The target was a PqqD family protein from Blautia, or possibly one domain of it: MKIREGFVIREIGGEILGVATGGAAEDFHGMLVLNETAREIWNGLEAGKSEADILELIVERYDVEEETARKDMKHMIEKMKEAGILIP

The starting binder was an antibody Fv: VH: EVHLLESGGNLVQPGGSLRLSCAASGFISSILGMSWVRQAPGKGLEWVSGVIIVDDRTDYADAVKGRFTITRDNSKNTLYLQMNSLRAEDTAIYYCAKQSYYLLSPFFDSWGQGTLVTVSS VL: DIQMTQSPSSLSASVGDRVTITCQASQDILTDLAWYQQKPGKAPELRIYDATRLQTGVPSRFSGSGSGTDFTFTISSLQPEDIATYYCQQSHRGTVTFGPGTKVDIK

This is the structural model for those sequences.
Amino acid sequence: MKIREGFVIREIGGEILGVATGGAAEDFHGMLVLNETAREIWNGLEAGKSEADILELIVERYDVEEETARKDMKHMIEKMKEAGILIP
Amino acid sequence: EVHLLESGGNLVQPGGSLRLSCAASGFISSILGMSWVRQAPGKGLEWVSGVIIVDDRTDYADAVKGRFTITRDNSKNTLYLQMNSLRAEDTAIYYCAKQSYYLLSPFFDSWGQGTLVTVSS
Amino acid sequence: DIQMTQSPSSLSASVGDRVTITCQASQDILTDLAWYQQKPGKAPELRIYDATRLQTGVPSRFSGSGSGTDFTFTISSLQPEDIATYYCQQSHRGTVTFGPGTKVDIK
């Protein structure tokens, strides 16, 4: 699974946003706000990494329990799929 | 942190006009959206209008479309609600609220104290 | 239009009781639901966002659960300062609707 073409990360007013550009902006009307670990998940998905590889990176680089990181990543992926940001 | 202060509520006759203001202060760079939410006496909360700050998109509840206009003055960090053709059912406390988001889920995490609008003959 | 209902419309409970309020959406809203507390004469205050997440500074006796159409707000041990009206709010796909509210009183 991967992030749909036309979505990019931007920082606006101290917030980290996933924003739609080009053709994606015509049919996406939500606002995706990311914290630091969500930004890492975004970067991993954009690079085509598996959930397992991304989870390993998060646990290695951040002071977070594996179970918590796993649940948060699953939640973020589910939200992105339902919004049409993440495709098979 | 963000602080919001509404003003401009008053007594007005049906058919009249009124402009509400909401002054924002504090960490205003974190504001991604703002809304007006009203509450009639003894009733629940009703969303009225909102603006997404980053691209100035506005939206309105059906009950107020064509009568109310939301605008913003970036230089003063102030949100406005121009209310025209006022009706008795517009009588309410009007709150200004800051929109925040968790992923794609918006919510209102800062509220002003409200300003009372009374529409009566 | 997404319609929101809450149950009960009001309740009375004793200090220390577990209080449960439910909220139902007319269609699937995933987790796009927040809970607000409004004390008499005051503005609403956020308690729960994204259905289950506790806002910063909110006491741990408050919690939220649910997804889809059925949501629950719980106060594990009711305190005198929890006397308020509680509102759920959906925000799915940019639309905003509040529930009708649940008034909580102390016996």
């Amino acid at each position: 699974m991967k992030i749909r073409e036309g979505f990019v990360i931007r920082e606006i007013g101290g917030e980290i946003l996933g924003v739609a550009t080009g053709g994606a902006a015509e049919d996406f009307h939500g606002m995706l706000v990311l914290n630091e670990t969500a930004r890492e998940i975004w970067n991993g998905l954009e690079a085509g990494k598996s959930e397992a590889d991304i989870l390993e990176l998060i646990v290695e680089r951040y002071d977070v329990e594996e179970e918590t990181a796993r649940k948060d990543m699953k939640h973020m992926i589910e939200k992105m799929k339902e919004a049409g940001i993440l495709i098979p | 942190e963000v602080h919001l202060l509404e003003s401009g509520g008053n007594l007005v006759q049906p058919g009249g006009s009124l402009r509400l203001s909401c002054a924002a202060s504090g960490f205003i760079s974190s504001i991604l959206g703002m809304s007006w939410v009203r509450q009639a006496p003894g009733k629940g909360l009703e969303w009225v209008s909102g603006v997404i700050i980053v691209d100035d998109r506005t939206d309105y509840a059906d009950a107020v479309k064509g009568r109310f206009t939301i605008t913003r003055d970036n230089s003063k960090n102030t949100l406005y609600l121009q209310m025209n053709s006022l009706r008795a059912e517009d009588t309410a406390i009007y709150y200004c609220a800051k929109q925040s988001y968790y992923l794609l889920s918006p919510f209102f995490d800062s509220w002003g104290q409200g300003t009372l609008v009374t529409v009566s003959s | 239009d997404i319609q929101m209902t809450q149950s009960p419309s009001s309740l009375s409970a004793s200090v220390g009781d577990r209080v449960t309020i439910t909220c139902q959406a007319s269609q699937d809203i995933l987790t796009d639901l927040a809970w607000y507390q409004q004390k008499p004469g005051k503005a609403p205050e956020l308690r729960i966002y994204d259905a289950t997440r506790l806002q910063t500074g909110v006491p741990s006796r408050f919690s939220g659960s649910g997804s889809g159409t059925d949501f629950t707000f719980t106060i594990s041990s009711l305190q005198p300062e929890d006397i308020a009206t509680y509102y759920c709010q959906q925000s799915h796909r940019g639309t905003v609707t509040f529930g009708p509210g649940t008034k909580v009183d102390i016996k």

Binder residues are marked HC (heavy chain) or LC (light chain) and numbered sequentially along each chain; residues with neither mark belong to the target. All structures and binding effects were computed, and none was measured experimentally.

The site combined strand residues, including Ile12, Leu32 and Val33, loop residues such as Phe28 and Met31, and a helical face bearing His75, Lys79 and Glu82. The heavy chain supplied mostly nonpolar packing, while the light chain met the helix with largely polar side chains.

The first variant put glycine in place of both HC Leu103 and LC Leu30, and was predicted to impair binding greatly. HC Leu103, in CDR-H3, had packed against Leu32, Met76 and Lys79 while its backbone hydrogen-bonded to that of Val33; LC Leu30 had rested on Glu82. No reliable pose emerged. Glycine removes packing surface and loosens the backbone, either of which may have mattered.

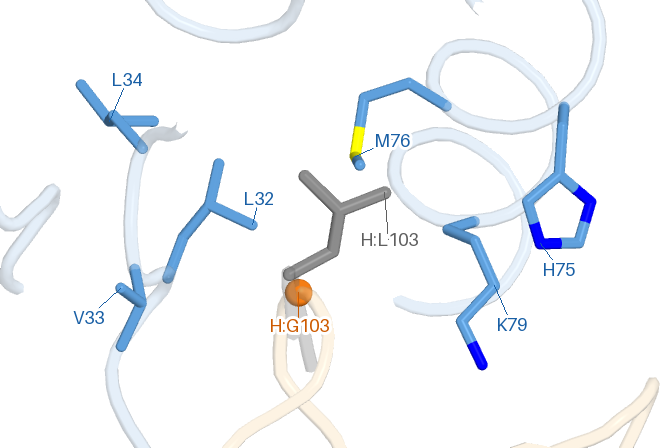
Glycine in place of HC Leu103 near target Leu32, Val33, Met76 and Lys79, with the old side chain gray, the new residue orange and target residues blue. These views use one predicted model apiece and draw its polar contacts as dashes; the text counts only contacts that most of the models share.

Tyrosine in place of HC Ser30, with phenylalanine in place of HC Leu104, sharply weakened predicted binding. The serine had only grazed Gly13 and Glu15, whereas the leucine had sat among Phe28, Met31, Leu32, Ile85 and Lys79. The variant could not be placed with confidence, so any misfit of either ring remained conjecture.

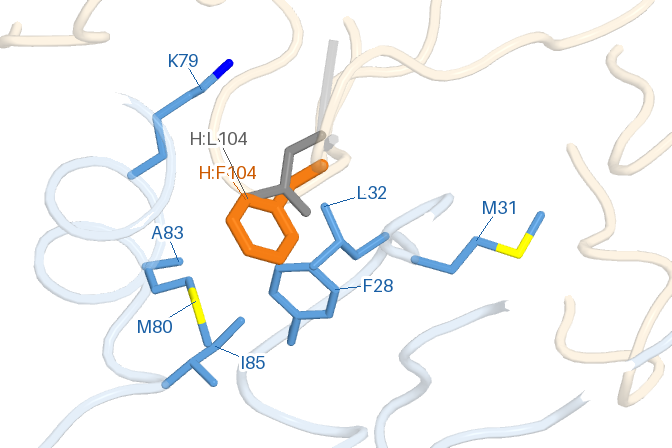
Phenylalanine in place of HC Leu104, with target Phe28, Leu32 and Ile85.

With tyrosine in place of HC Leu104 and leucine in place of LC Arg53, predicted affinity decreased relative to the running best. The tyrosine kept Phe28, Leu32 and Lys79 but exchanged Met31 and Ile85 for Ala83, and the light chain lost its salt bridge to Asp72. New packing of HC Ile52 on Met31 and HC Tyr102 on His75 apparently did not compensate.

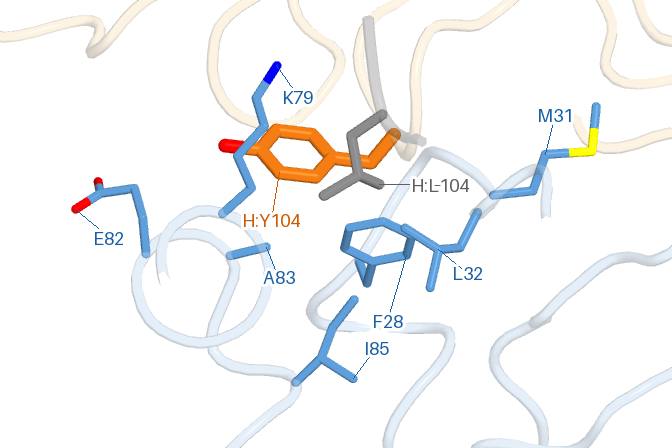
Tyrosine in place of HC Leu104, with target Phe28, Leu32 and Ala83.

The computed effect of arginine in place of HC Tyr101 and glycine in place of HC Tyr102 was highly unfavorable. The first ring had covered Met31 and Val33, while the second had merely brushed Val33 and His75. No dependable pose remained, perhaps because a charged side chain suited that nonpolar patch poorly, or because glycine unsettled CDR-H3.

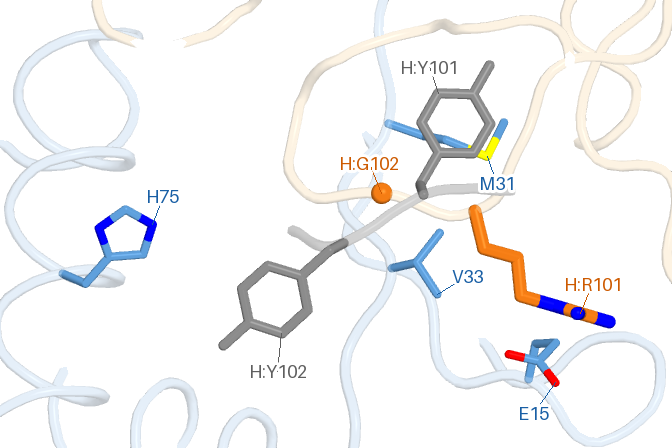
Arginine and glycine in place of HC Tyr101 and Tyr102, with target Met31, Val33 and His75.

Histidine in place of HC Tyr102, together with lysine in place of LC Arg53, was predicted to improve binding. The histidine stayed peripheral, skimming Val33 and Lys79, and the lysine preserved the salt bridge to Asp72. HC Leu32 gained contact with Val33, LC Leu30 moved from Glu82 to Glu78 and Lys79, and LC Asp50 lost its hydrogen bond to His75. These exchanges did not clearly explain the gain. Both mutations were carried forward in the new running best.

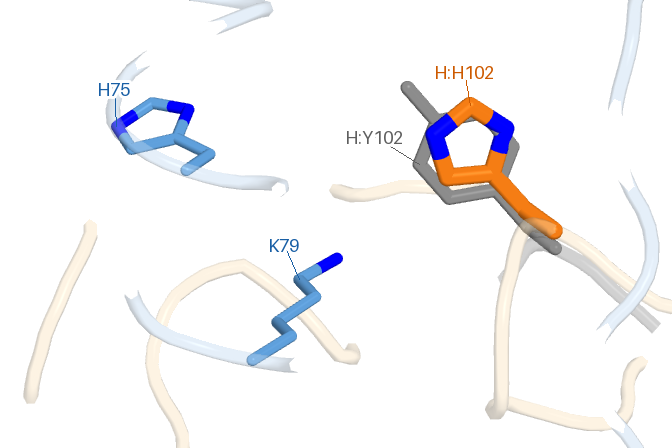
Histidine in place of HC Tyr102, with target His75 and Lys79.

Threonine in place of HC Ser29 and aspartate in place of HC Leu104 greatly weakened modelled binding. The threonine, like the serine, only grazed Gly13. The aspartate formed a salt bridge with Lys79 but lost Phe28 and Ile85, and the pose shifted, parting HC Leu103 from Leu32. An ion pair probably could not repay the cost of putting charge into a hydrophobic pocket.

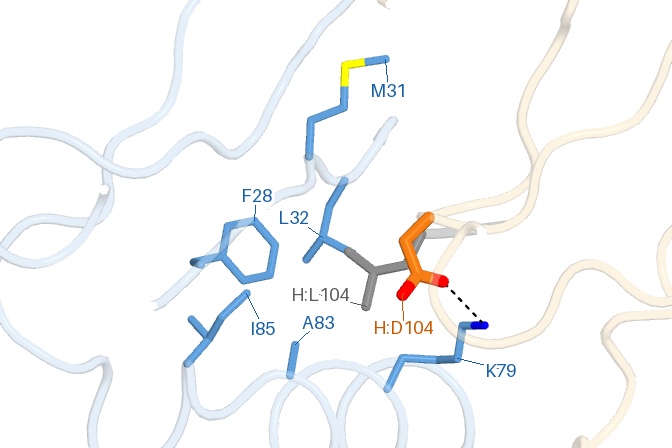
Aspartate in place of HC Leu104, with target Phe28, Leu32 and Lys79.

With glutamate in place of both LC Thr31 and LC Asp50, predicted affinity fell far below the running best. The threonine had packed on His75 and hydrogen-bonded to Lys79, with which the aspartate had formed a salt bridge. No convincing pose was found. Although their charge complemented the lysine, two longer acids beside LC Asp32 may have crowded and repelled one another.

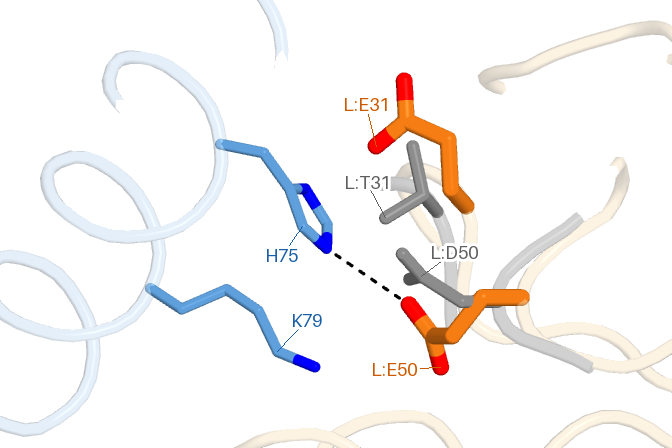
Glutamate in place of LC Thr31 and Asp50, with target His75 and Lys79.

The predicted effect of tryptophan in place of HC Leu104 and glutamine in place of LC Thr31 was strongly unfavorable. The indole kept the leucine's partners and also reached Met80 and Ala83. The glutamine stayed on His75 but lacked the hydrogen bond to Lys79, and LC Lys53 lost Asp72. Either the lost polar bonds or strain from the large ring could have outweighed the wider packing.

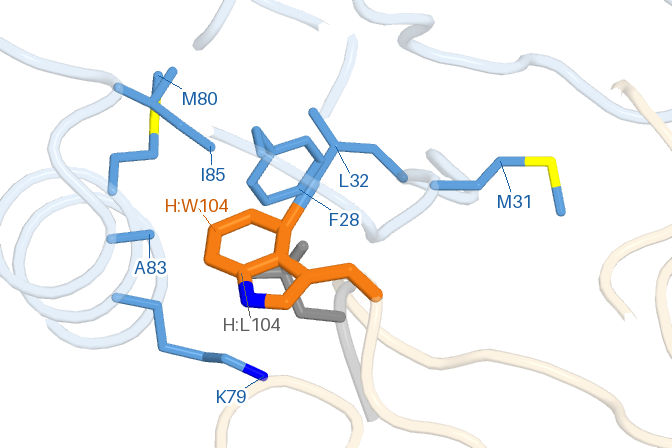
Tryptophan in place of HC Leu104, with target Phe28, Met80, Ala83 and Ile85.

Threonine in place of HC Ile28, combined with leucine in place of HC Pro106, was expected to improve binding. Neither position held a steady target contact before or after. Elsewhere, HC Leu32 gained packing on Leu17, HC Val54 on Ile12 and LC Leu30 on Glu82, while HC Arg57 lost a hydrogen bond to the His29 backbone and LC Lys53 lost Asp72. The benefit was presumably indirect, perhaps through the conformation of CDR-H1 or CDR-H3. Both mutations joined the running best.

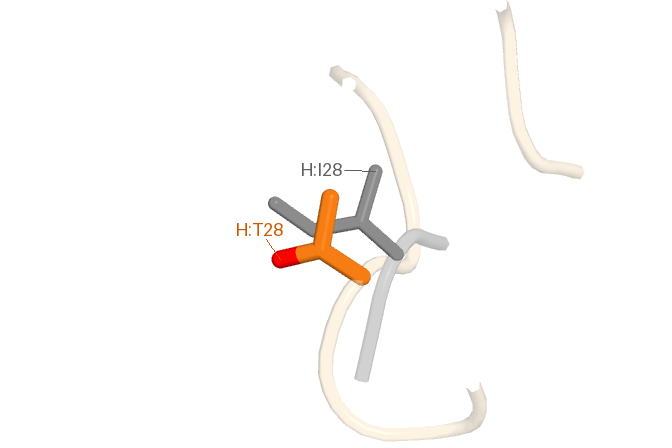
Threonine in place of HC Ile28, with no target residue close enough to be drawn.

Valine in place of HC Leu104, with tyrosine in place of HC Ser105, severely weakened predicted binding. Valine retained only Leu32, suggesting it was too short for the pocket, and the tyrosine skimmed Lys79 as the serine had. The heavy chain gained packing on Ile12, Val19 and Met31, but LC Asp50 lost its hydrogen bond to His75 and LC Arg93 its salt bridge to Glu82.

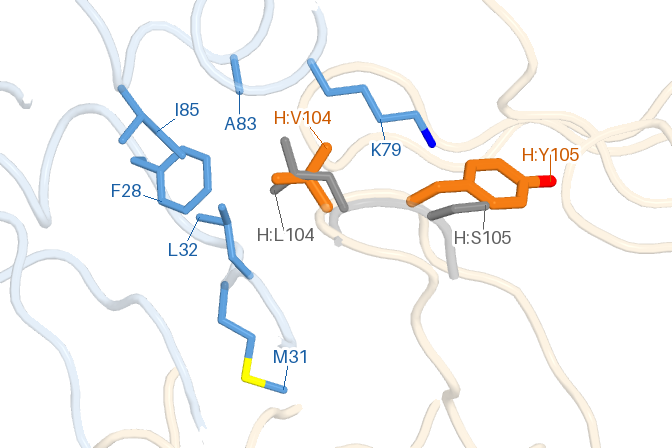
Valine and tyrosine in place of HC Leu104 and Ser105, with target Leu32 and Lys79.

With serine in place of LC Asp50 and glutamate in place of LC Arg93, computed affinity dropped steeply. The serine kept neither the hydrogen bond to His75 nor the salt bridge to Lys79, and the glutamate set a negative charge beside Glu82, where arginine had formed an ion pair. Both changes plausibly eroded charge complementarity with the helix.

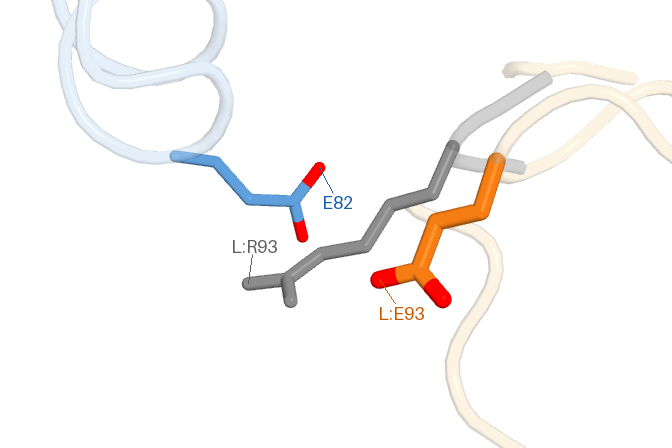
Glutamate in place of LC Arg93, with target Glu82.

The modelled effect of threonine in place of HC Ser29 and valine in place of HC Tyr101 was very unfavorable, and no trustworthy pose resulted. Since the serine had scarcely met Gly13, the likelier cause was the small valine failing to cover Met31 and Val33, although the mutations were not tested separately.

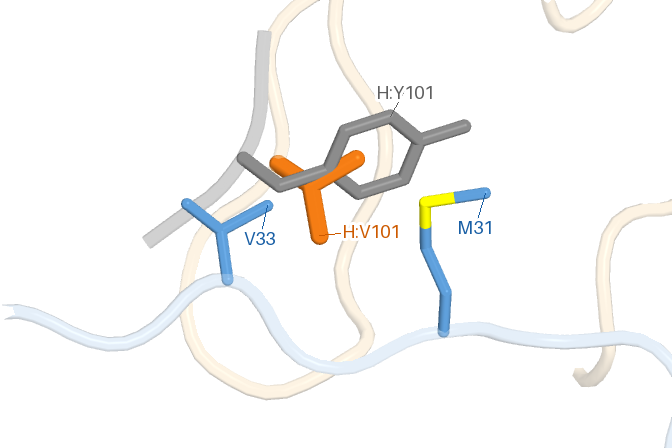
Valine in place of HC Tyr101, with target Met31 and Val33.

Asparagine in place of HC Leu104, alongside aspartate in place of HC Ser105, was predicted to impair binding greatly. The aspartate turned a glancing contact with Lys79 into a salt bridge, but the asparagine only brushed the pocket and lost Phe28 and Ile85. Its size is close to leucine's, which suggested that nonpolar character mattered as well as volume.

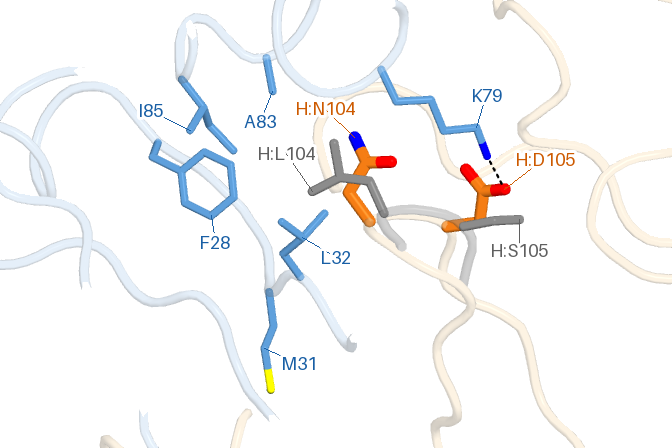
Asparagine and aspartate in place of HC Leu104 and Ser105, with target Phe28, Leu32 and Lys79.

Glutamate in place of HC Tyr101 and valine in place of LC Thr31 sharply weakened predicted binding and left the pose uncertain. An acid is a poor match for Met31 and Val33 and might also have been repelled by Glu15. Valine resembles threonine in shape but lacks the hydroxyl to bond with Lys79.

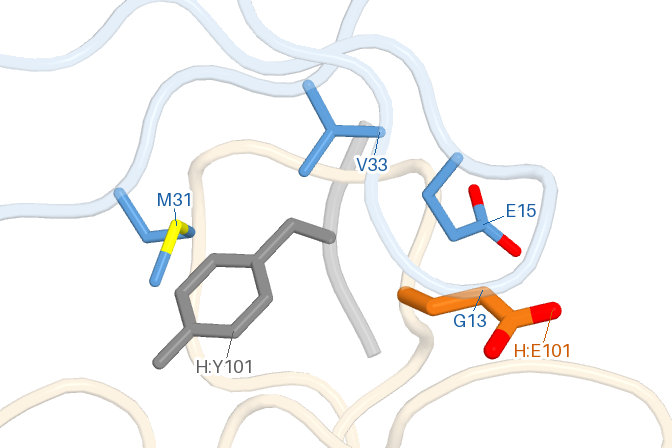
Glutamate in place of HC Tyr101, laid onto the earlier design's pose, with target Glu15, Met31 and Val33.

With methionine in place of HC Tyr101 and glutamine in place of HC Leu104, predicted affinity decreased greatly, and no credible pose was obtained. Methionine, though nonpolar, offered Met31 and Val33 no flat ring, while glutamine brought a polar amide to the position facing Phe28, Leu32 and Ile85. Either could have been responsible.

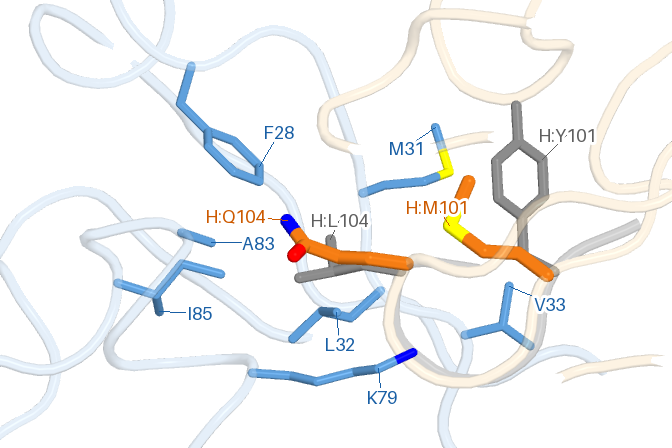
Methionine and glutamine in place of HC Tyr101 and Leu104, with target Phe28, Met31, Leu32 and Val33.

The computed effect of leucine in place of HC Ser29 and tyrosine in place of HC Arg57 was strongly unfavorable. The leucine lost the faint contact with Gly13. The arginine, in CDR-H2, had hydrogen-bonded to the Phe28 backbone, whereas the tyrosine packed on His29. HC Leu32 also lost Leu17 and HC Val54 lost Ile12, suggesting that this edge of the interface had loosened.

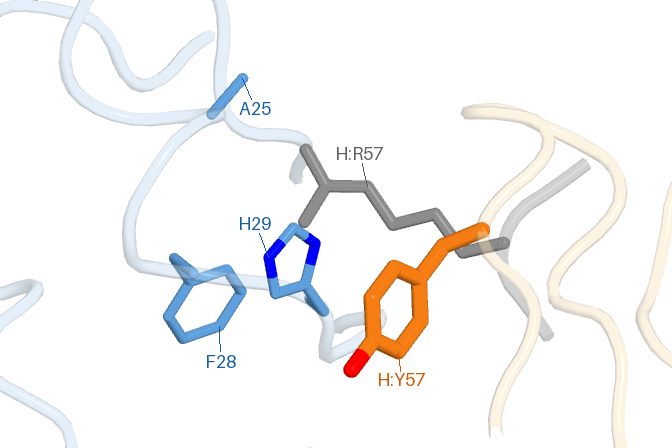
Tyrosine in place of HC Arg57, with target Phe28 and His29.

The best design overall carried HC Thr28, HC His102, HC Leu106 and LC Lys53. It was predicted to bind far better than the start, with moderate confidence in the modelled interface.

Its sequence was: VH: EVHLLESGGNLVQPGGSLRLSCAASGFTSSILGMSWVRQAPGKGLEWVSGVIIVDDRTDYADAVKGRFTITRDNSKNTLYLQMNSLRAEDTAIYYCAKQSYHLLSLFFDSWGQGTLVTVSS VL: DIQMTQSPSSLSASVGDRVTITCQASQDILTDLAWYQQKPGKAPELRIYDATKLQTGVPSRFSGSGSGTDFTFTISSLQPEDIATYYCQQSHRGTVTFGPGTKVDIK

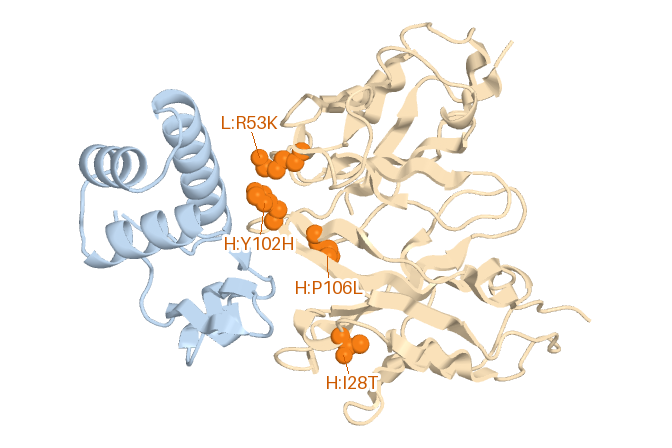
The whole final complex, with the target pale blue, the binder pale orange and side chains that differ from the start as orange spheres.

Because mutations always came in pairs, preferences at single positions remained inferences. The predictions favored a hydrophobic CDR-H3 core: leucine at HC 104 against Phe28, Leu32 and Ile85, leucine at HC 103 against Met76 with its backbone bonded to Val33, and tyrosine at HC 101 over Met31 and Val33. Beside this core, they favored aliphatic packing from HC Leu32 and HC Val54 on the target's strands, and a hydrogen bond from HC Arg57 to the Phe28 backbone. Along the helix, they favored the short polar side chains of LC Thr31, LC Asp32 and LC Asp50 around Lys79, with LC His92 and LC Arg93 facing Glu82. They disfavored polar, shorter or aromatic residues at HC 104, loss of the ring at HC 101, longer acids around Lys79 and negative charge near Glu82. The predicted gains came from conservative or non-contacting mutations that left the core residues in place.